A binder at this site on an AraC family transcriptional regulator from Bacillota has to satisfy charged and nonpolar surfaces side by side. The target presents the carboxylates of D42, D45, E79 and E86 alongside the side chains of Y88, L90 and I93, with exposed backbone groups offering hydrogen bonds between them. All structures and outcomes described here were computational predictions, and none was measured by experiment.

Target sequence: MSVFMFLASDKPLKEVKSSYEGDLNKIEISNNMYYSTSYAKDYSDKKYFSGLHWISAKLSAGQFINYLKEQLEVLNEIEIWNMWLESYGLASIKSVHISEVNINDFEFLDGSADTPICLIVKK

Starting sequence of the 66-residue minibinder: QWSPDNLTLSEARELMDLIEEAGEQAEREDRREAARETARRFLRERGGPPSNARELLRTARRMMSQ

The predicted pose of the binder on its target:
Amino acid sequence: MSVFMFLASDKPLKEVKSSYEGDLNKIEISNNMYYSTSYAKDYSDKKYFSGLHWISAKLSAGQFINYLKEQLEVLNEIEIWNMWLESYGLASIKSVHISEVNINDFEFLDGSADTPICLIVKK
Amino acid sequence: QWSPDNLTLSEARELMDLIEEAGEQAEREDRREAARETARRFLRERGGPPSNARELLRTARRMMSQ
């Protein structure tokens, strides 16, 4: 059973690369999801998908919120998913405005789930 | 022609119940396709094109989360 996190959007997202000399970045965002894209398309109708890795909701929230604010200058919303690859049923989906997003919203997303979890962050 | 835009909350519940039943009876590696086939059958019964199956599933899931 493979679990992955990804972002879904109507326009391509800016990538965030890991540092090789330490944890300078607390998130990693990559636009290459290879075979995982087909699994994401079962749940999201967005055109673009990016893999997301982070240290933890607590340690990564500040950088991630700033990242989301920047992307939402040109997007109306961004979907953030945590799911296992073979999911087939219901999903737990919540919305929050970027001005109100907080660590509890990311802890919702970071939960151990038998079903897909999605946080929609709106401008 | 019937489309996912016509889906009611009661129909979304019925569809998701059918999908769970289909997934329980299928082999693990077949459960995603069983969900899609259930959605295709649901569309055919209502006069919608089976090609809308993924859209129907996405619509139902979002309705059930509200």
């Amino acid at each position: 059973m493979s679990v992955f996190m990804f972002l879904a959007s109507d326009k391509p997202l800016k990538e965030v690369k890991s540092s090789y000399e330490g944890d300078l970045n607390k998130i990693e965002i990559s636009n290459n999801m290879y075979y995982s894209t087909s699994y994401a398309k079962d749940y999201s109708d967005k055109k673009y998908f990016s893999g997301l890795h982070w240290i933890s909701a607590k340690l990564s929230a500040g950088q991630f919120i700033n990242y989301l604010k920047e992307q939402l200058e040109v997007l109306n919303e961004i979907e953030i998913w945590n799911m296992w690859l073979e999911s087939y049923g219901l999903a737990s989906i919540k919305s929050v405005h970027i001005s109100e997003v907080n660590i509890n919203d990311f802890e919702f997303l970071d939960g151990s789930a038998d079903t897909p979890i999605c946080l929609i962050v709106k401008k | 022609q019937w489309s996912p835009d016509n889906l009611t909350l009661s129909e979304a519940r019925e569809l998701m119940d059918l999908i769970e039943e289909a997934g329980e009876q299928a082999e693990r590696e077949d459960r995603r396709e069983a969900a899609r086939e259930t959605a295709r059958r649901f569309l055919r019964e209502r006069g919608g094109p089976p090609s809308n199956a993924r859209e129907l599933l996405r619509t139902a899931r979002r309705m059930m989360s509200q």

In the starting model, binder M16 and I19 in helix 1, R31 in helix 2 and M64 in helix 3 lay against the target's Y88–L90 loop, and binder S65 reached target I93. Arginines in helices 2 and 3 formed salt bridges to target D42, E79 and E86. Each trial was built on the running best, initially this design, and all substitutions refer to the binder.

Trial 1, E20D/R28K/R58K, scored far below the starting design, and no reliable complex was modeled. Binder E20 had grazed target Y88, R28 had paired with target E86, and R58 had lain along target Y43–D45 while hydrogen bonding to the K41 backbone. Every charge was preserved, which suggested that side-chain length or shape mattered at one or more of these positions.

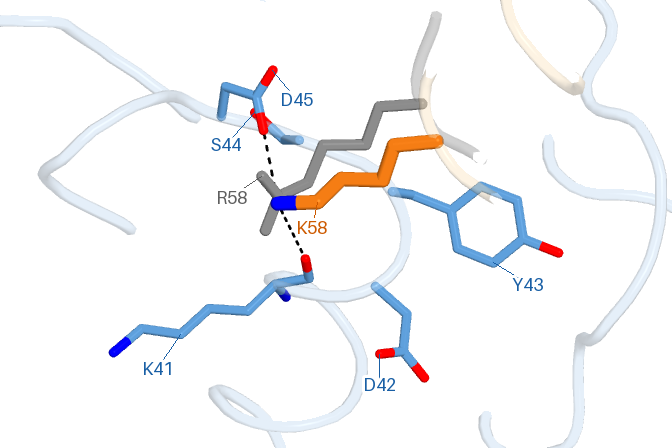
R58K beside target K41–D45, with the old side chain in gray, the new one in orange and target residues in blue. Only one of the repeated predictions is pictured each time, with dashes for its possible hydrogen bonds; the text goes by what most predictions agree on, which may be fewer bonds.

In trial 2, E20Y/N52E/M64L/S65A was predicted to be beneficial and became the running best. Unlike the glutamate, binder Y20 packed against target Y88, G89 and L90 and hydrogen bonded to the L90 backbone. Binder L64 still met target L90, and A65 stayed on target I93 but lacked the serine's hydrogen bonds to the A91 and I93 backbone. Binder E52 made no lasting contact, and E55 now lay near the like charge of target D45. Better coverage of the loop by tyrosine was a plausible source of the gain, although no substitution was isolated.

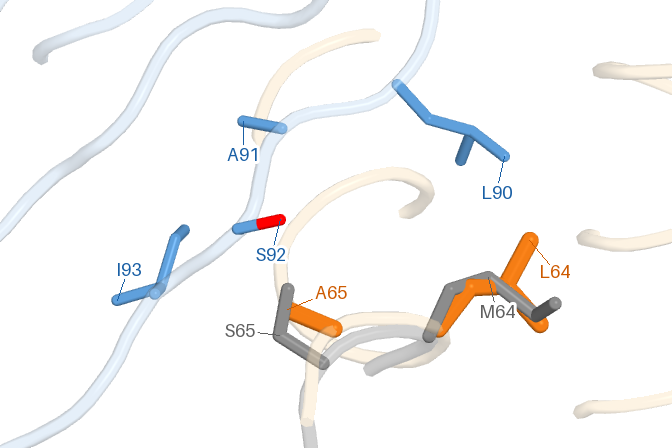
S65A and M64L beside target L90–I93.

S3T, in trial 3, was predicted to be neutral and was not retained. Neither serine nor threonine at this binder loop position made steady contact with the target.

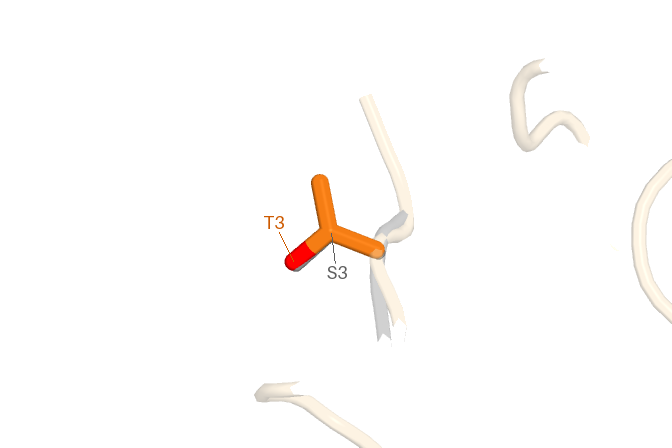
S3T, with no target residue near enough to be drawn.

Trial 4 combined M16Y/I19W/E55Y/R61F and scored far below the running best, without a credible pose. Binder R61 had hydrogen bonded to the backbone of target D42, Y88 and G89, which a phenylalanine side chain cannot do. Larger rings at binder positions 16 and 19 may also have crowded the target's Y88–L90 loop.

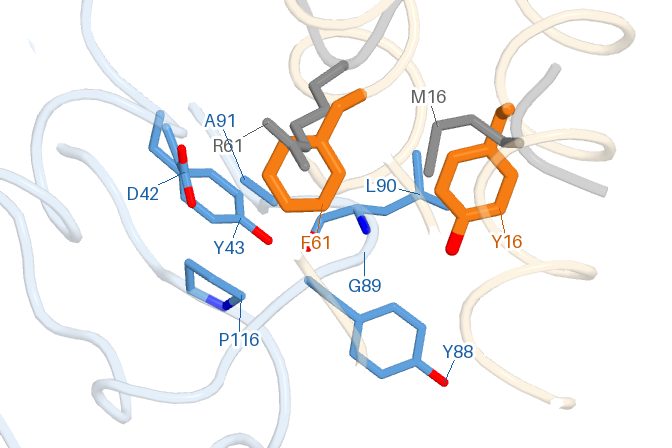
R61F and M16Y laid onto the earlier pose, near target D42, Y43 and Y88–A91.

The single substitution Y20R, in trial 5, was predicted to be strongly deleterious, leaving no confident placement of the binder. A flexible, charged side chain was presumably a poor replacement for the ring that had covered target Y88–L90, despite the acidic residues elsewhere in the site.

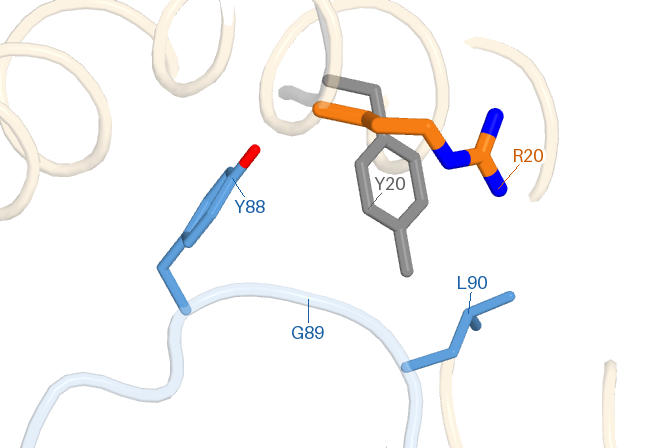
Y20R superimposed on the earlier pose, beside target Y88, G89 and L90.

With I19V/R28E/E29G, trial 6 scored above the running best and replaced it. The smaller binder V19 still packed on target Y88. Binder E28 gave up the arginine's salt bridge to target E86 and its packing on W84, while G29 brushed E86. Elsewhere, binder R54 gained packing on target D42, and Q66 a hydrogen bond to the target I93 backbone. The R28 salt bridge was thus dispensable in this combination. Removing E29 may have eased repulsion near target E86, but the contacts did not clearly explain the gain.

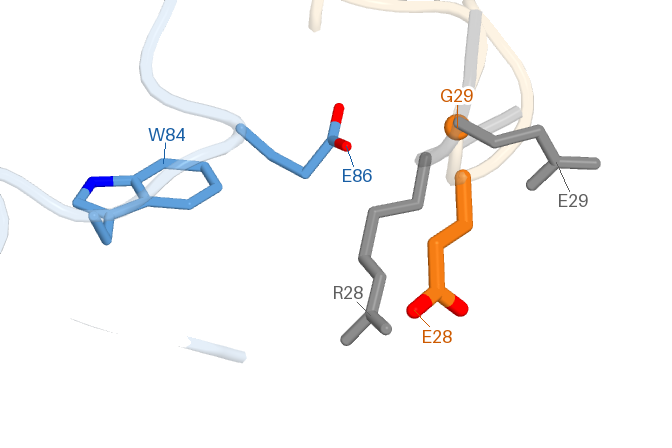
R28E and E29G near target W84 and E86.

R31M/R54D/R58N followed in trial 7 and scored far below the new running best; its pose was unresolved. It removed binder arginines that had rested on target Y88 (R31), K41 and D42 (R54), and Y43–D45 (R58). Placing an aspartate near target D42 while withdrawing so much positive charge probably undermined the electrostatic match.

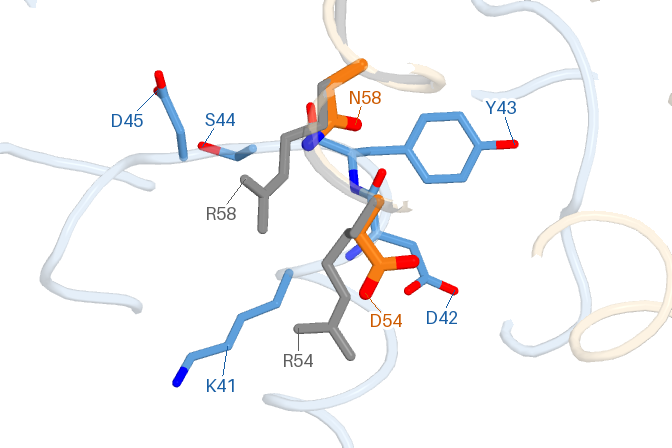
R58N and R54D laid onto the earlier pose, beside target K41–D45.

Trial 8, G29S/R32Q/R58H/A65H, was predicted to be highly deleterious and yielded no dependable complex. Binder R32 had paired with target D42, packed on Y39 and E86, and hydrogen bonded to the S38 backbone; neutral glutamine cannot form that salt bridge. Histidine also shortened the binder's reach at position 58 and added bulk at position 65, by target I93, so several causes were possible.

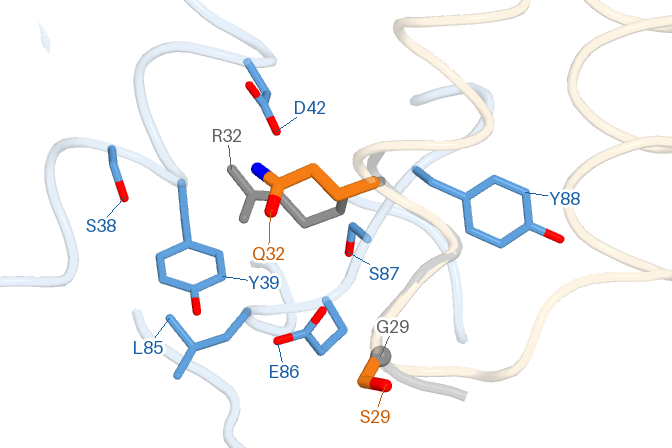
R32Q and G29S overlaid on the earlier pose, near target S38, Y39, D42 and E86.

In trial 9, R54K/E55Y/R58Y/R62D fell far below the running best, with no reliable binding mode. Binder R62 had formed a salt bridge with target E79 and a hydrogen bond to the Y43 backbone. An aspartate there would be expected to repel E79, although the simultaneous loss of binder R54 and R58 prevented assigning the result to it.

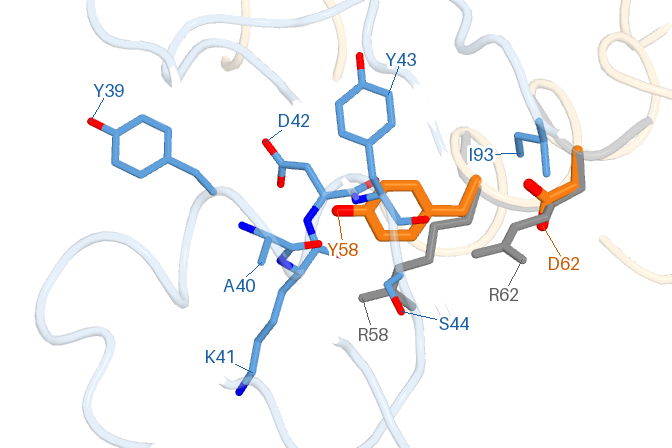
R58Y and R62D laid onto the earlier pose, near target Y39–S44 and I93.

R62N alone, in trial 10, also scored far below the running best, though a pose was still obtained. The short, neutral asparagine lost both the salt bridge to target E79 and the hydrogen bond to the Y43 backbone, and only skimmed I93. Binder R61 gained packing on target L90, while Q66 lost its bond to the target I93 backbone. This position appeared to need arginine's combination of reach and positive charge.

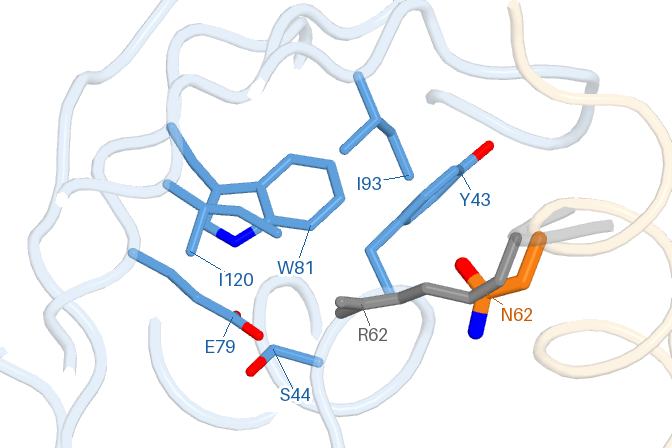
R62N near target Y43, E79, W81 and I93.

For M16T/R32K/R36L, in trial 11, the predicted effect was severely deleterious, and the complex could not be modeled with confidence. Binder R32 and R36 had both formed salt bridges with target D42. Leucine cannot do so, and lysine keeps the charge without arginine's broad, planar hydrogen-bonding group. Threonine may also have been too short to replace binder M16 against target G89 and L90.

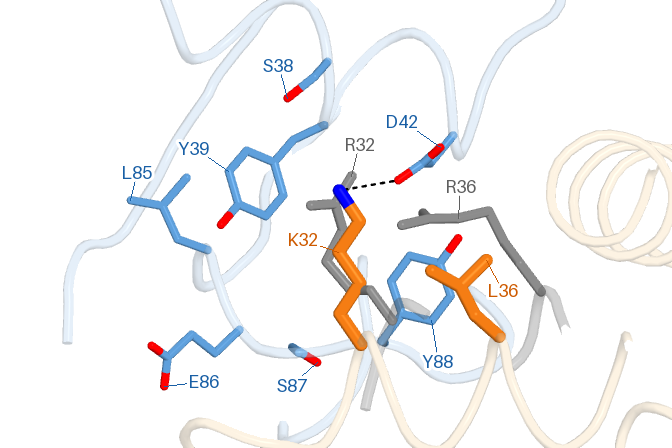
R32K and R36L near target Y39, D42 and E86.

Trial 12 introduced M16R/G23E/E24I/A35G and scored far below the running best, with no trustworthy pose. All the replaced binder residues had bordered the target's Y88–L90 loop: M16 packed on G89 and L90, A35 packed on Y88, and G23 and E24 lightly touched Y88. New charges at positions 16 and 23, or the loss of a methyl group and helix stability at 35, could have disrupted that fit.

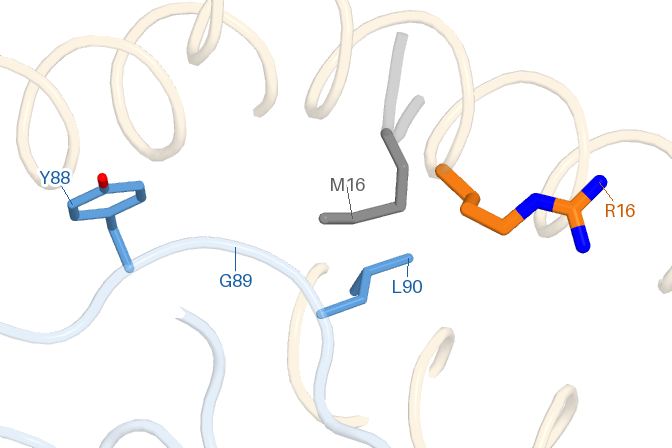
M16R beside target Y88, G89 and L90.

E55A, in trial 13, was predicted to be beneficial and was carried forward. Neither residue made steady contact with the target, and binder Q66 lost its hydrogen bond to the target I93 backbone, so direct contacts did not account for the gain. Because binder E55 had approached target D45 in an earlier model, relief of charge repulsion was one possibility; alanine's preference for helices was another.

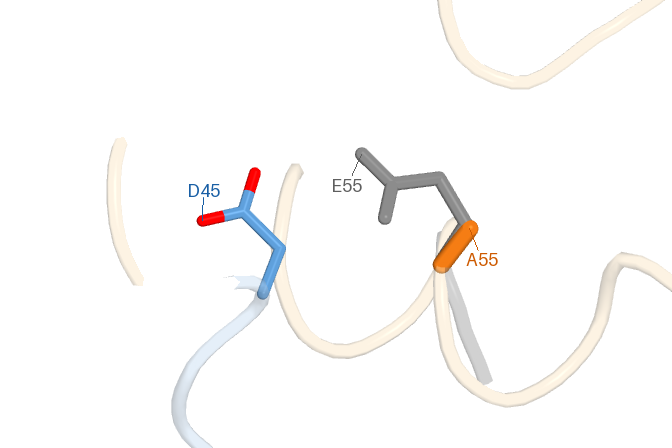
E55A near target D45.

In trial 14, M16E/R32D/R61W/L64E scored far below the updated running best and gave no confident pose. Carboxylates replaced binder M16 and L64, both of which had packed on target L90, and binder R32, a partner of target D42. Burying charge against leucine and opposing two aspartates would both be unfavorable, and tryptophan was unlikely to reproduce the backbone hydrogen bonds of binder R61.

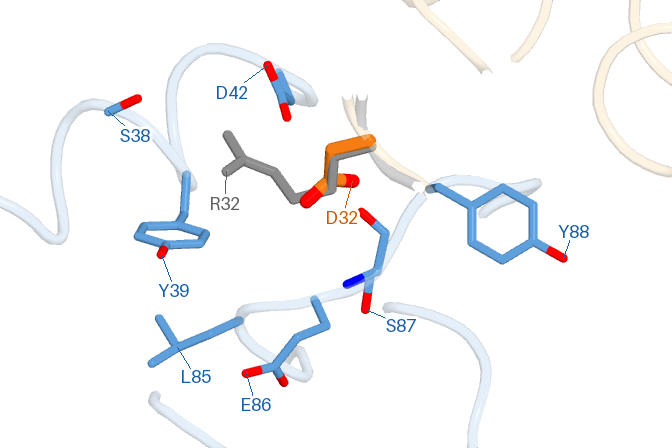
R32D laid onto the earlier pose, near target Y39, D42 and E86.

A35F, in trial 15, was predicted to be strongly deleterious. The phenylalanine still packed on target Y88, but binder V19 lost its contact with that ring and binder R32 no longer packed on target E86. The larger side chain seemed to disturb its neighbors in a space that alanine had filled adequately.

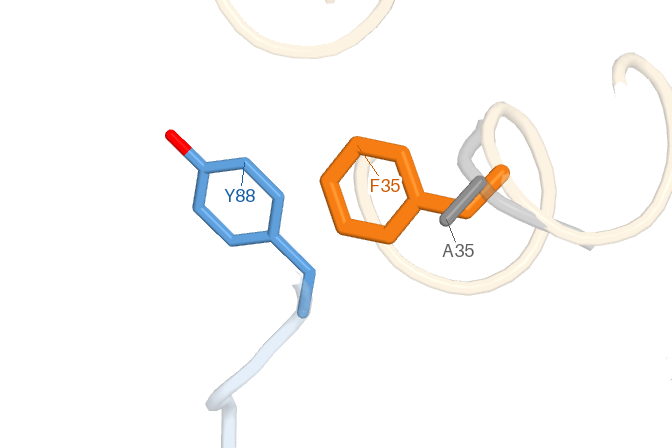
A35F beside target Y88.

Trial 16, Q1S/Y20P/E27P/R58V, scored far below the running best and lacked a reliable pose. Binder Q1 and E27 were loop residues without steady target contacts. More likely causes were proline at position 20, which removed the ring covering target Y88–L90 and could distort helix 1, and valine at 58, which could not match arginine's reach along target K41–D45.

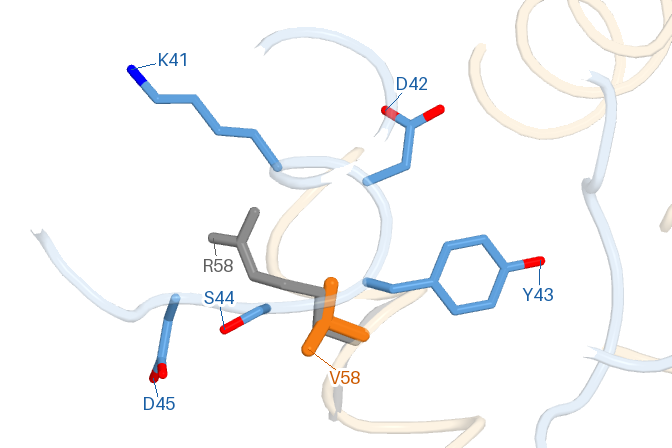
R58V superimposed on the earlier pose, beside target K41–D45.

For Y20W/R58E/R62V, in trial 17, a large deleterious effect was predicted, again without a credible complex. Binder E58 would face target D42 and D45 with a like charge, and V62 could not pair with target E79. With these changes present, the trial could not show whether tryptophan was tolerated at binder position 20.

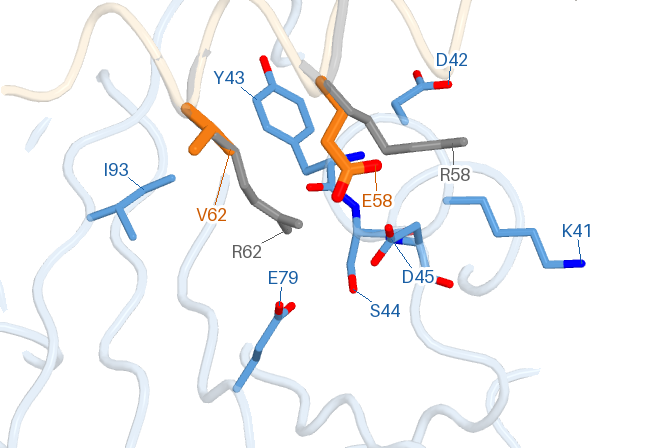
R58E and R62V laid onto the earlier pose, near target K41–D45, E79 and I93.

In trial 18, A65V scored below the running best. Valine packed on target I93 as alanine had, and binder R61 gained packing on target L90, so no lost contact explained the decline. The branched side chain may have fitted less comfortably or weakened the end of helix 3.

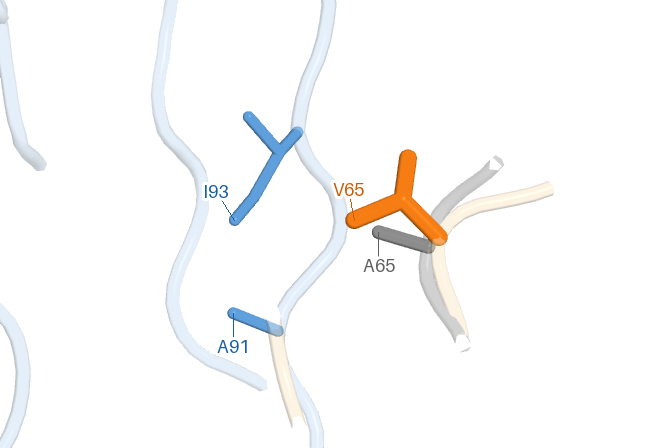
A65V beside target A91 and I93.

The best design overall was that of trial 13, which carried I19V/E20Y/R28E/E29G/N52E/E55A/M64L/S65A. It scored far above the starting design, and its interface was predicted with confidence.

Final sequence: QWSPDNLTLSEARELMDLVYEAGEQAEEGDRREAARETARRFLRERGGPPSEARALLRTARRMLAQ

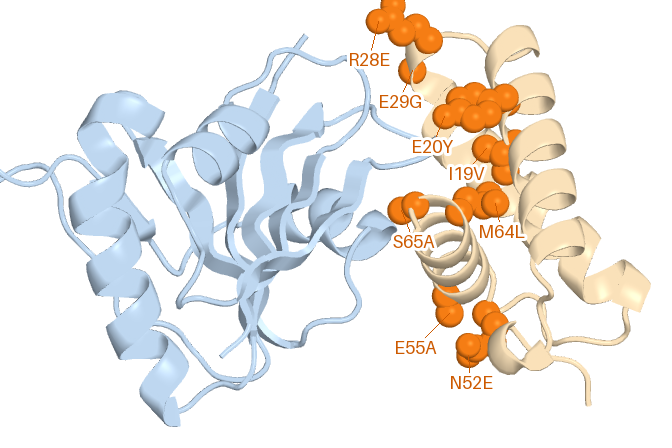
The final complex, with the target in pale blue, the binder in pale orange and side chains that differ from the start as orange spheres.

The predictions favored a binder that met the target's acidic residues and exposed backbone with arginines: R32, R36 and R54 at target D42, R58 along target K41–D45, R61 at the backbone of target D42, Y88 and G89, and R62 at target E79. Only R62 was tested alone; support for the others came from their contacts and from combined substitutions. Around target Y88–L90, the favored arrangement was tyrosine at binder position 20, nonpolar M16, V19 and L64, and R31 lying against Y88. Small side chains suited binder positions 35 and 65, where alanine scored above phenylalanine and valine, respectively, and alanine was preferred to glutamate at 55. The models argued against adding charge against the target's Y88–L90 loop, placing carboxylates opposite its acidic residues, enlarging the closely packed alanines, and replacing the arginines retained at the interface.